# Reshaping a Nanobody Interface on a *Hermetia illucens* SCP Domain

The target is the SCP domain-containing protein from *Hermetia illucens*.

Target sequence: MTKKLRNSIISVHNEYRNELSCGLVEDVNKIPFPPAAKMRELKWDNELEYLAGLHVQHCTVAQDECRITSRFKLVGQNVGAIIGCVPNIGGLQIGAATNEILRQWFNEHLGATYRSSDEFQSEPQTDQFFQMINDKTARVGCALALCSFNTTDNILLLTCNYSYKTVNDEAVYTAGAIVTKCDRANSRPSANYRCLCDLDNINLIKRSQPNKAKRLQKKII

Starting nanobody: QVQLQESGGGLVQAGGSLRLSCAASERIFGSYGMGWFRQAPGREREFLAQISSFSGITYYAESVKDRTTISRDNAKNTVYLEMNNLNADDTGIYFCAATRLVIGPYAEFYDYWGQGTQVTVSS

Every structure and every outcome below was computed: a structure prediction model's interface score, not a laboratory assay, decided how each candidate compared. Residues are numbered sequentially along each chain, not by an antibody scheme.

## CDR2 and the CDR3 strand

Trial 1 combined S55R and I57H, both in CDR2. In the starting design, the first incumbent, Ser55 hydrogen-bonded to the target's Glu100, a helix residue, and Ile57 rested against the same glutamate. The candidate was predicted to bind far worse, so the incumbent stayed. The model gave no dependable placement for either new side chain. Arginine's charge should have suited Glu100, so its much greater size is a likelier problem, though the two mutations were not separated.

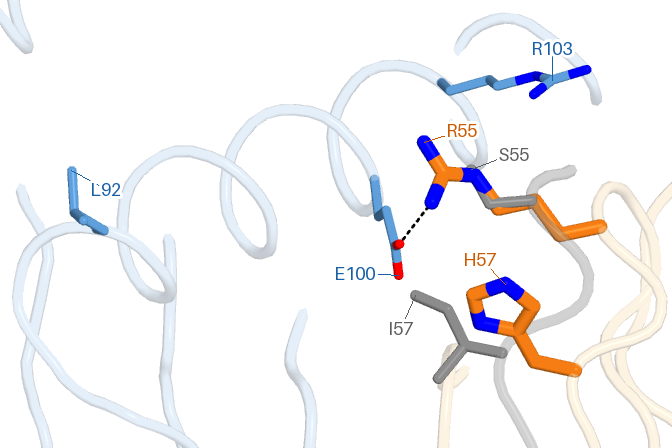
S55R and I57H near target residues Leu92, Glu100 and Arg103, with the old side chains in gray, the new ones in orange and the target in blue. Each close-up shows one of several predicted models, with close polar atoms joined by dashes; the text goes by what most predictions agree on, which may be fewer bonds.

Trial 2 brought together Y59H in CDR2 with V102F and Y112K in CDR3. Tyr59 lay against the target's Gly84 and Asn88, and its side chain hydrogen-bonded to the backbone of Cys85. Val102 shared a backbone-to-backbone hydrogen bond with Ala81 on a target strand, touched Ile82, Glu100 and Ile101, and used its backbone to reach Gln104. Tyr112 made only slight contact with Gln125. The predicted effect was strongly negative, and the incumbent was kept. None of the new side chains could be placed reliably. Phenylalanine is much bulkier than valine and may not have fitted at position 102, but the other two mutations could share the blame.

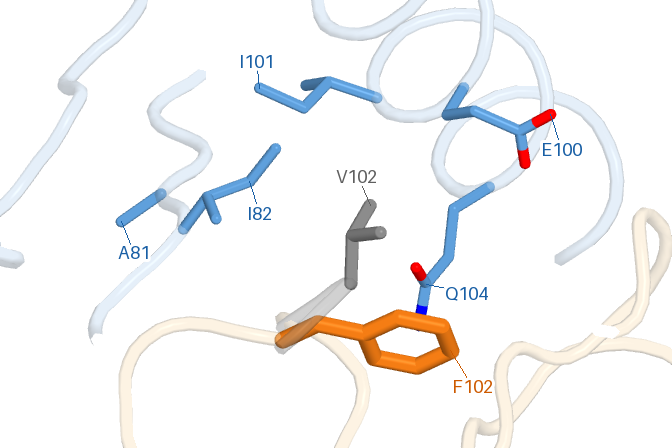
V102F, laid onto the earlier design's pose, near target residues Ala81, Ile82, Glu100, Ile101 and Gln104.

## CDR1 and position 100

Trial 3 joined S31N and M34V in CDR1 to R100H in CDR3. Ser31 lay against the target's Asn107, while Met34 had no steady contact with the target. Arg100 formed a salt bridge with Glu108, its side chain hydrogen-bonded to the backbone of Pro124, and its own backbone bonded to Gln104. This candidate was predicted to impair binding severely, leaving the incumbent in place. The new side chains had no trustworthy positions, so the contacts cannot say which mutation did the damage. Met34, at least, could have acted only indirectly.

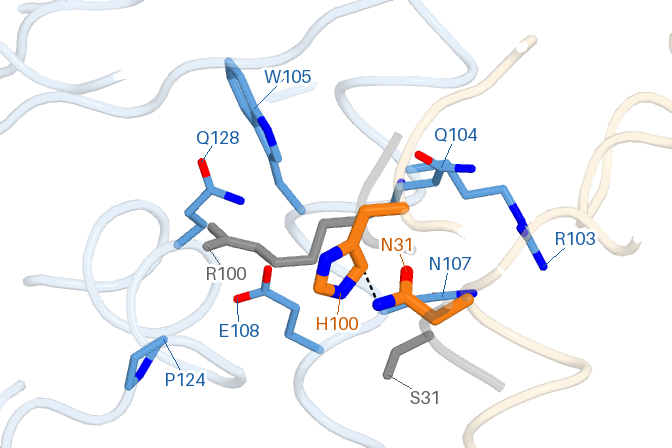
S31N and R100H near target residues Arg103, Gln104, Trp105, Asn107, Glu108, Pro124 and Gln128.

## Loop residues at the edge, and the Ile82–Ile83 strand

Trial 4 introduced S52T in CDR2 with G104A and D111Y in CDR3. Ser52 lightly touched the target's Glu100, Gly104 lightly touched Ile83, and Asp111 had no steady partner. The candidate was predicted to bind better and became the incumbent, carrying all three mutations forward. Yet the contacts at these positions were unchanged: Thr52 and Ala104 still made slight contact, and Tyr111 had no steady one. Alanine leaves the backbone less flexible than glycine does, which may have helped CDR3 hold its shape, but the gain belongs to the set.

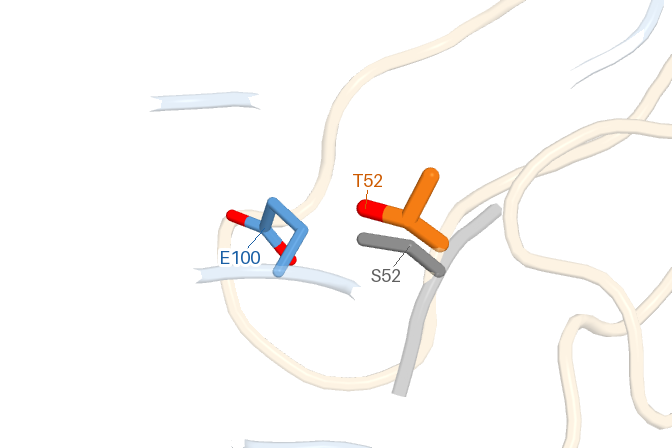
S52T near target residue Glu100.

Trial 5 paired S53D in CDR2 with I103V in CDR3. Ser53 made slight contact with the target's Gln104. Ile103 sat against Ile82 and shared a backbone-to-backbone hydrogen bond with Ile83, both strand residues. The pair was predicted to destabilize the complex markedly, and the incumbent remained. Neither replacement was placed with confidence. Valine is slightly smaller than isoleucine and may have filled the space beside Ile82 less well, though the new negative charge at position 53 could also have contributed.

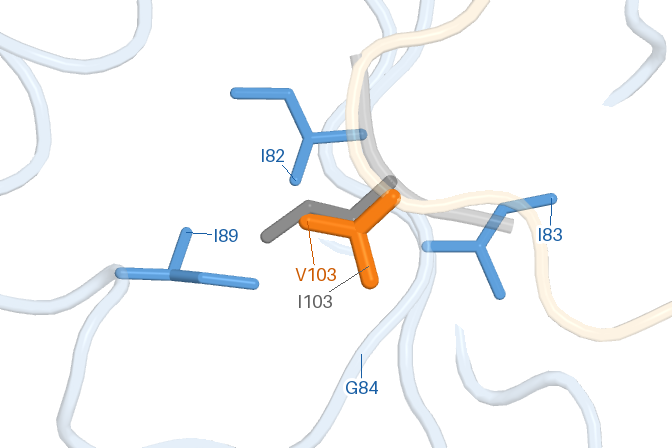
I103V near target residues Ile82, Ile83, Gly84 and Ile89.

## CDR1 beside Leu110, with CDR3 beside Pro124

Trial 6 combined G30P in CDR1 with R100N in CDR3. Gly30 grazed the target's Asn107 and Leu110. Arg100 held its salt bridge to Glu108, and its side chain both lay against Pro124 and hydrogen-bonded to that residue's backbone. The candidate was predicted to bind more tightly, so Pro30 and Asn100 entered the incumbent. Pro30 now rested on Leu110, while Asn100 made only light contacts with Gln104, Glu108, Pro124 and Gln128. Val102 gained contact with Gln104, but the salt bridge from the binder's Glu26 to the target's Lys30 disappeared, as did contacts from Arg27 to Gly111 and from Leu101 to Ile83. The nonpolar match between proline and leucine may have helped; the shared gain cannot be credited to it alone.

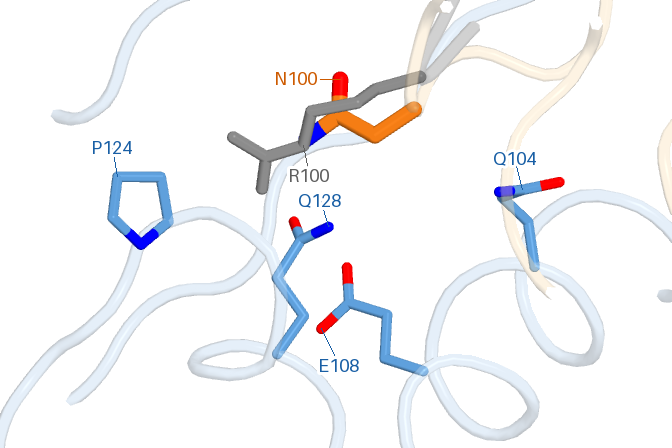
R100N near target residues Gln104, Glu108, Pro124 and Gln128.

Trial 7 changed both loops again, with P30W and P105V. Pro30 rested on the target's Leu110, and Pro105 in CDR3 lay against Ile83. Predicted binding was far worse, and the incumbent stood. Trp30 nevertheless kept its contact with Leu110, and Val105 touched Ile83 and Gly84 while gaining a backbone-to-backbone hydrogen bond with Ile83. Leu101 regained contact with Ile83, and Val102 lost Gln104. These changes do not explain so large a drop. One possibility is that losing proline's rigidity at position 105 loosened CDR3.

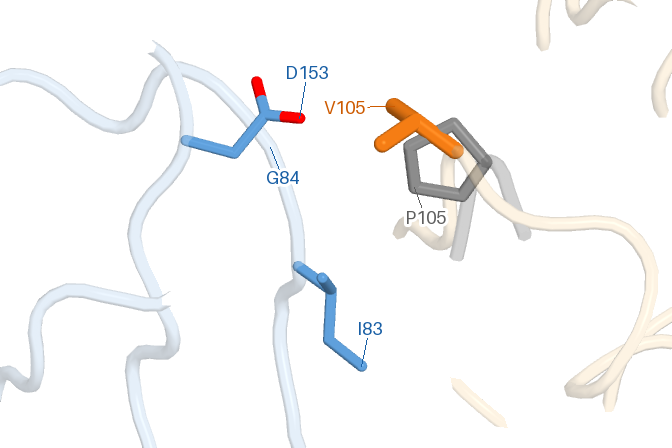
P105V near target residues Ile83, Gly84 and Asp153.

Trial 8 placed S31N beside Y32R in CDR1. Ser31 used its backbone to hydrogen-bond to the target's Gln104, and Tyr32 lay against Gln125. The candidate was predicted to bind worse and was not carried forward. Asn31 kept the bond to Gln104, added a side-chain hydrogen bond to the backbone of Asn107, and touched Asn107, Glu108 and Leu110. Arg32 still met Gln125. Asn100 gained two hydrogen bonds, one from its backbone to Gln104 and one from its side chain to the backbone of Pro124. The only listed loss was Tyr106's contact with Asp153, so the contacts do not account for the result.

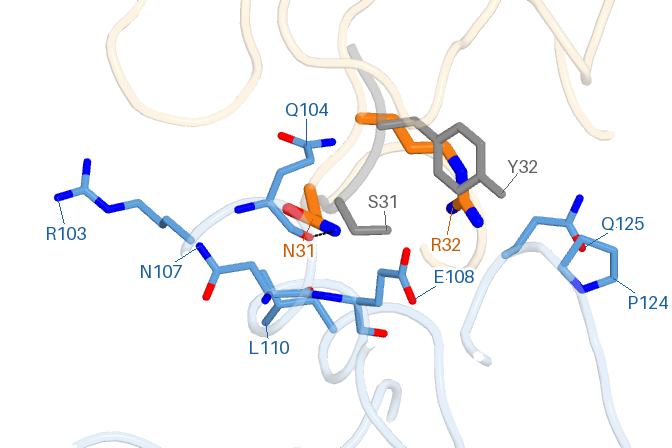
S31N and Y32R near target residues Arg103, Gln104, Asn107, Glu108, Leu110, Pro124 and Gln125.

Trial 9 set glycine at two loop positions, P30G in CDR1 and A104G in CDR3. Pro30 contacted the target's Leu110, and Ala104 lightly touched Ile83. The predicted effect was strongly negative, and the incumbent was retained. The model could not settle either site. Glycine has no side chain and gives the backbone more freedom, so both loops may have become less well ordered; the trial does not show which change mattered more.

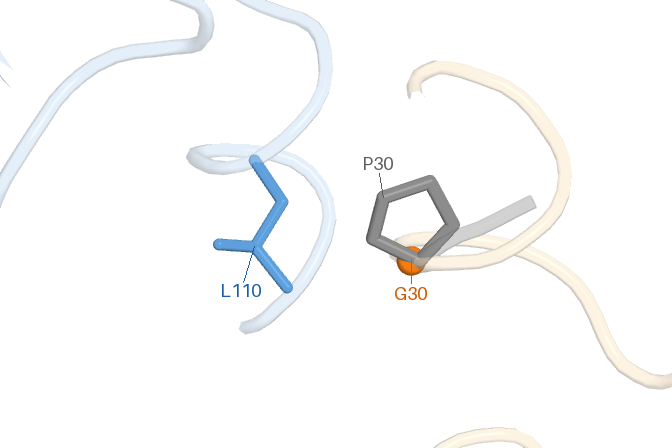
P30G near target residue Leu110.

Trial 10 coupled P30Y with Y32S, again in CDR1. Pro30 rested on the target's Leu110, and Tyr32 lay against Gln125. The candidate was predicted to bind better, and both mutations passed into the incumbent. Tyr30 preserved the contact with Leu110, while Ser32 only grazed Gln104 and Gln125. Elsewhere, Arg27 met Gly111, Asn100's side chain hydrogen-bonded to the backbone of Pro124, and Leu101 reached Gly80. Serine is much smaller than tyrosine, which may have let neighboring residues settle closer, but the two mutations were not tested apart.

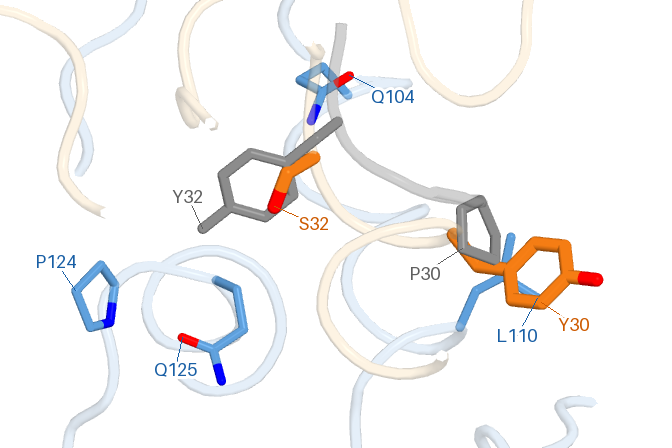
P30Y and Y32S near target residues Gln104, Leu110, Pro124 and Gln125.

## The hydrophobic patch around Ile83

Trial 11 made two CDR3 mutations, P105R and F109I. Pro105 lay against the target's Ile83, and Phe109 spanned Val61, Ile83 and Phe149. The candidate was predicted to bind far more weakly, and the incumbent was unchanged. Neither new side chain had a reliable position. Arginine's charge is poorly suited to a nonpolar neighbor such as Ile83, a plausible cause, although the loss of Phe109's aromatic ring may have added to it.

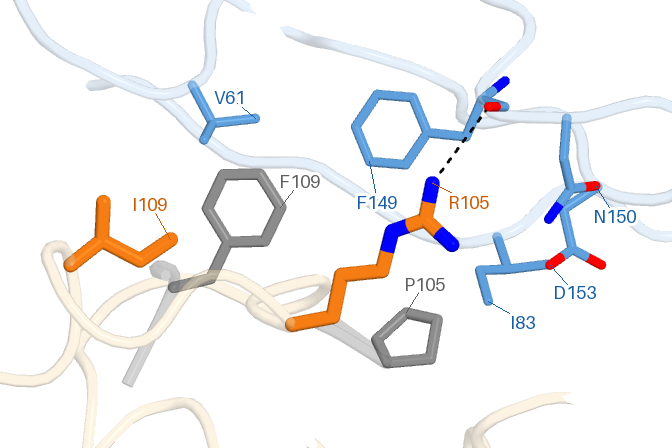
P105R and F109I near target residues Val61, Ile83, Phe149, Asn150 and Asp153.

## CDR1 and CDR3 near Pro124 and Asp153

Trial 12 tested S32Y with N100R, which restored the starting residues at both positions. Ser32 lightly touched the target's Gln104 and Gln125, and Asn100's side chain hydrogen-bonded to the backbone of Pro124. The pair was predicted to impair binding, and the incumbent kept its place. Tyr32 still made only slight contacts. Arg100 recovered the salt bridge with Glu108 and a backbone hydrogen bond to Gln104, kept its side-chain bond to the backbone of Pro124, and touched Pro124 as well. However, Tyr111 lost Pro124 and Gln125, and Leu101 lost Gly80. The two larger side chains may have displaced these neighbors, at a cost the salt bridge did not repay.

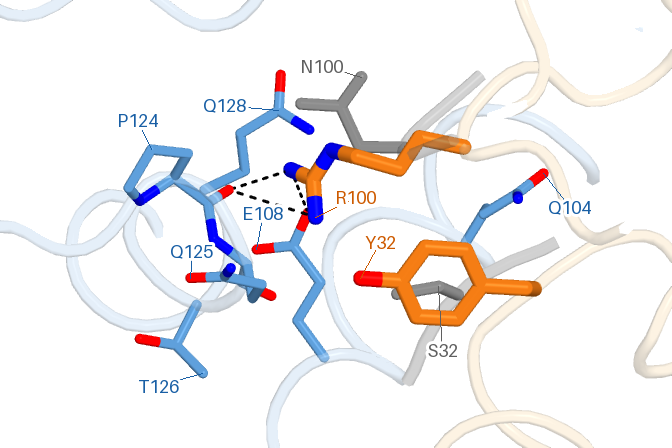
S32Y and N100R near target residues Gln104, Glu108, Pro124, Gln125, Thr126 and Gln128.

Trial 13 combined S32N in CDR1 with Y106F in CDR3. Ser32 grazed the target's Gln104 and Gln125. Tyr106 lay against Ile83, Phe149 and Asp153, and hydrogen-bonded to Asn150 and Asp153. The candidate was predicted to destabilize the complex severely, so the incumbent stayed. Neither new residue was placed convincingly. Phenylalanine lacks tyrosine's hydroxyl group and so cannot replace its side-chain hydrogen bonds, a likely contributor, although S32N was not ruled out.

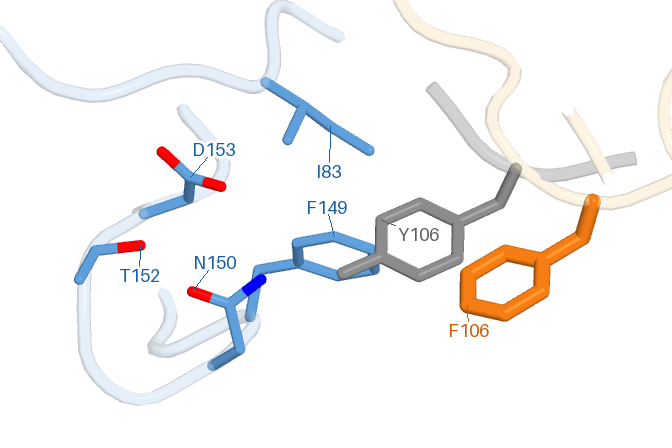
Y106F near target residues Phe149, Ile83, Asn150, Thr152 and Asp153.

## The CDR2 tip and the flanks of CDR3

Trial 14 joined F54V in CDR2 to Y111F in CDR3. Phe54 lay against the target's Arg103 and Asn107, and Tyr111 against Pro124 and Gln125. Predicted binding was about the same, and the incumbent was kept. Val54 retained Asn107 but lost Arg103, Phe111 retained both of its partners, and Arg27 lost Gly111. Phenylalanine preserves the aromatic ring, which may be why tyrosine's hydroxyl at position 111 seemed dispensable.

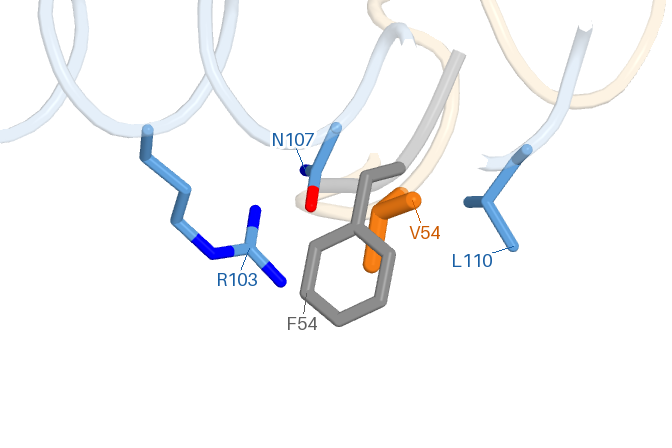
F54V near target residues Arg103, Asn107 and Leu110.

Trial 15 paired L101K with Y112F, both in CDR3. Leu101 contacted the target's Val61, Gly80 and Ala81, while Tyr112 only grazed Gln125. The candidate was predicted to bind far worse, and the incumbent stood. Lys101 hydrogen-bonded through its side chain to the backbone of Val79, and Phe112 kept its slight contact. Contacts from Arg27 to Gly111, Phe54 to Asn107 and Ile57 to Glu100 were lost. Exchanging a nonpolar side chain for a charged one beside Val61 and Ala81 probably cost more than the new hydrogen bond returned, but Y112F came with it.

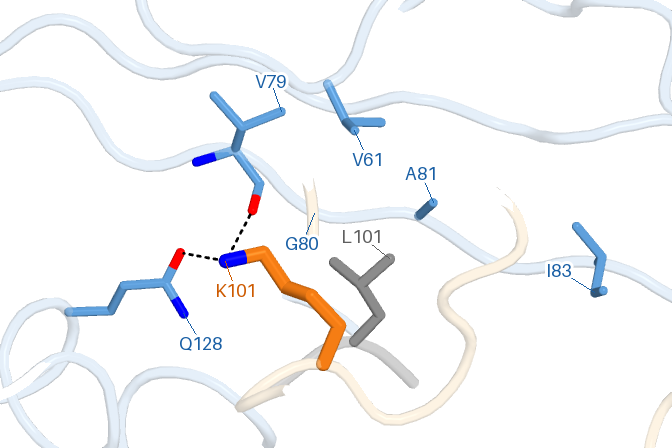
L101K near target residues Val61, Val79, Gly80, Ala81, Ile83 and Gln128.

## The resulting complex

The overall best was the candidate from trial 10, which differs from the starting design by G30Y, Y32S, S52T, R100N, G104A and D111Y. It was predicted to bind far better than the start, with moderate confidence in its modelled interface.

Final nanobody: QVQLQESGGGLVQAGGSLRLSCAASERIFYSSGMGWFRQAPGREREFLAQITSFSGITYYAESVKDRTTISRDNAKNTVYLEMNNLNADDTGIYFCAATNLVIAPYAEFYYYWGQGTQVTVSS

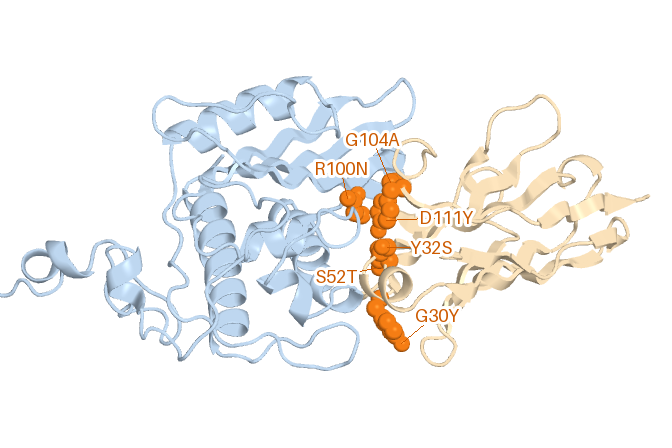
The whole final complex, with the target in pale blue, the binder in pale orange and the side chains that differ from the start as orange spheres.

## What this target wants from a binder

The predictions favor a CDR3 that runs along the target's Ala81–Ile83 strand. Val102 and Ile103 supply backbone hydrogen bonds and compact nonpolar side chains; Leu101, Pro105 and Phe109 extend the nonpolar contact toward Val61, Ile83 and Phe149. Tyr106 adds both an aromatic ring and hydrogen bonds to Asn150 and Asp153. Every candidate that altered one of these six residues was predicted to do far worse, though always alongside another mutation.

Around this core, the predictions favor Tyr30 against Leu110, a small Ser32, and Asn100 rather than arginine, even though arginine can pair with Glu108. An aromatic residue at 111 suits Pro124 and Gln125, with tyrosine and phenylalanine apparently interchangeable. In CDR2, Ser55 and Ile57 serve Glu100, and Tyr59 serves Asn88 and Cys85, while position 54 appears more tolerant.

The predictions advise against charge or extra bulk along the CDR3 strand, glycine at positions 30 and 104, and trading established contacts for a single new salt bridge or hydrogen bond. Since mutations were always tested in combination, each of these preferences remains an inference that single changes could test.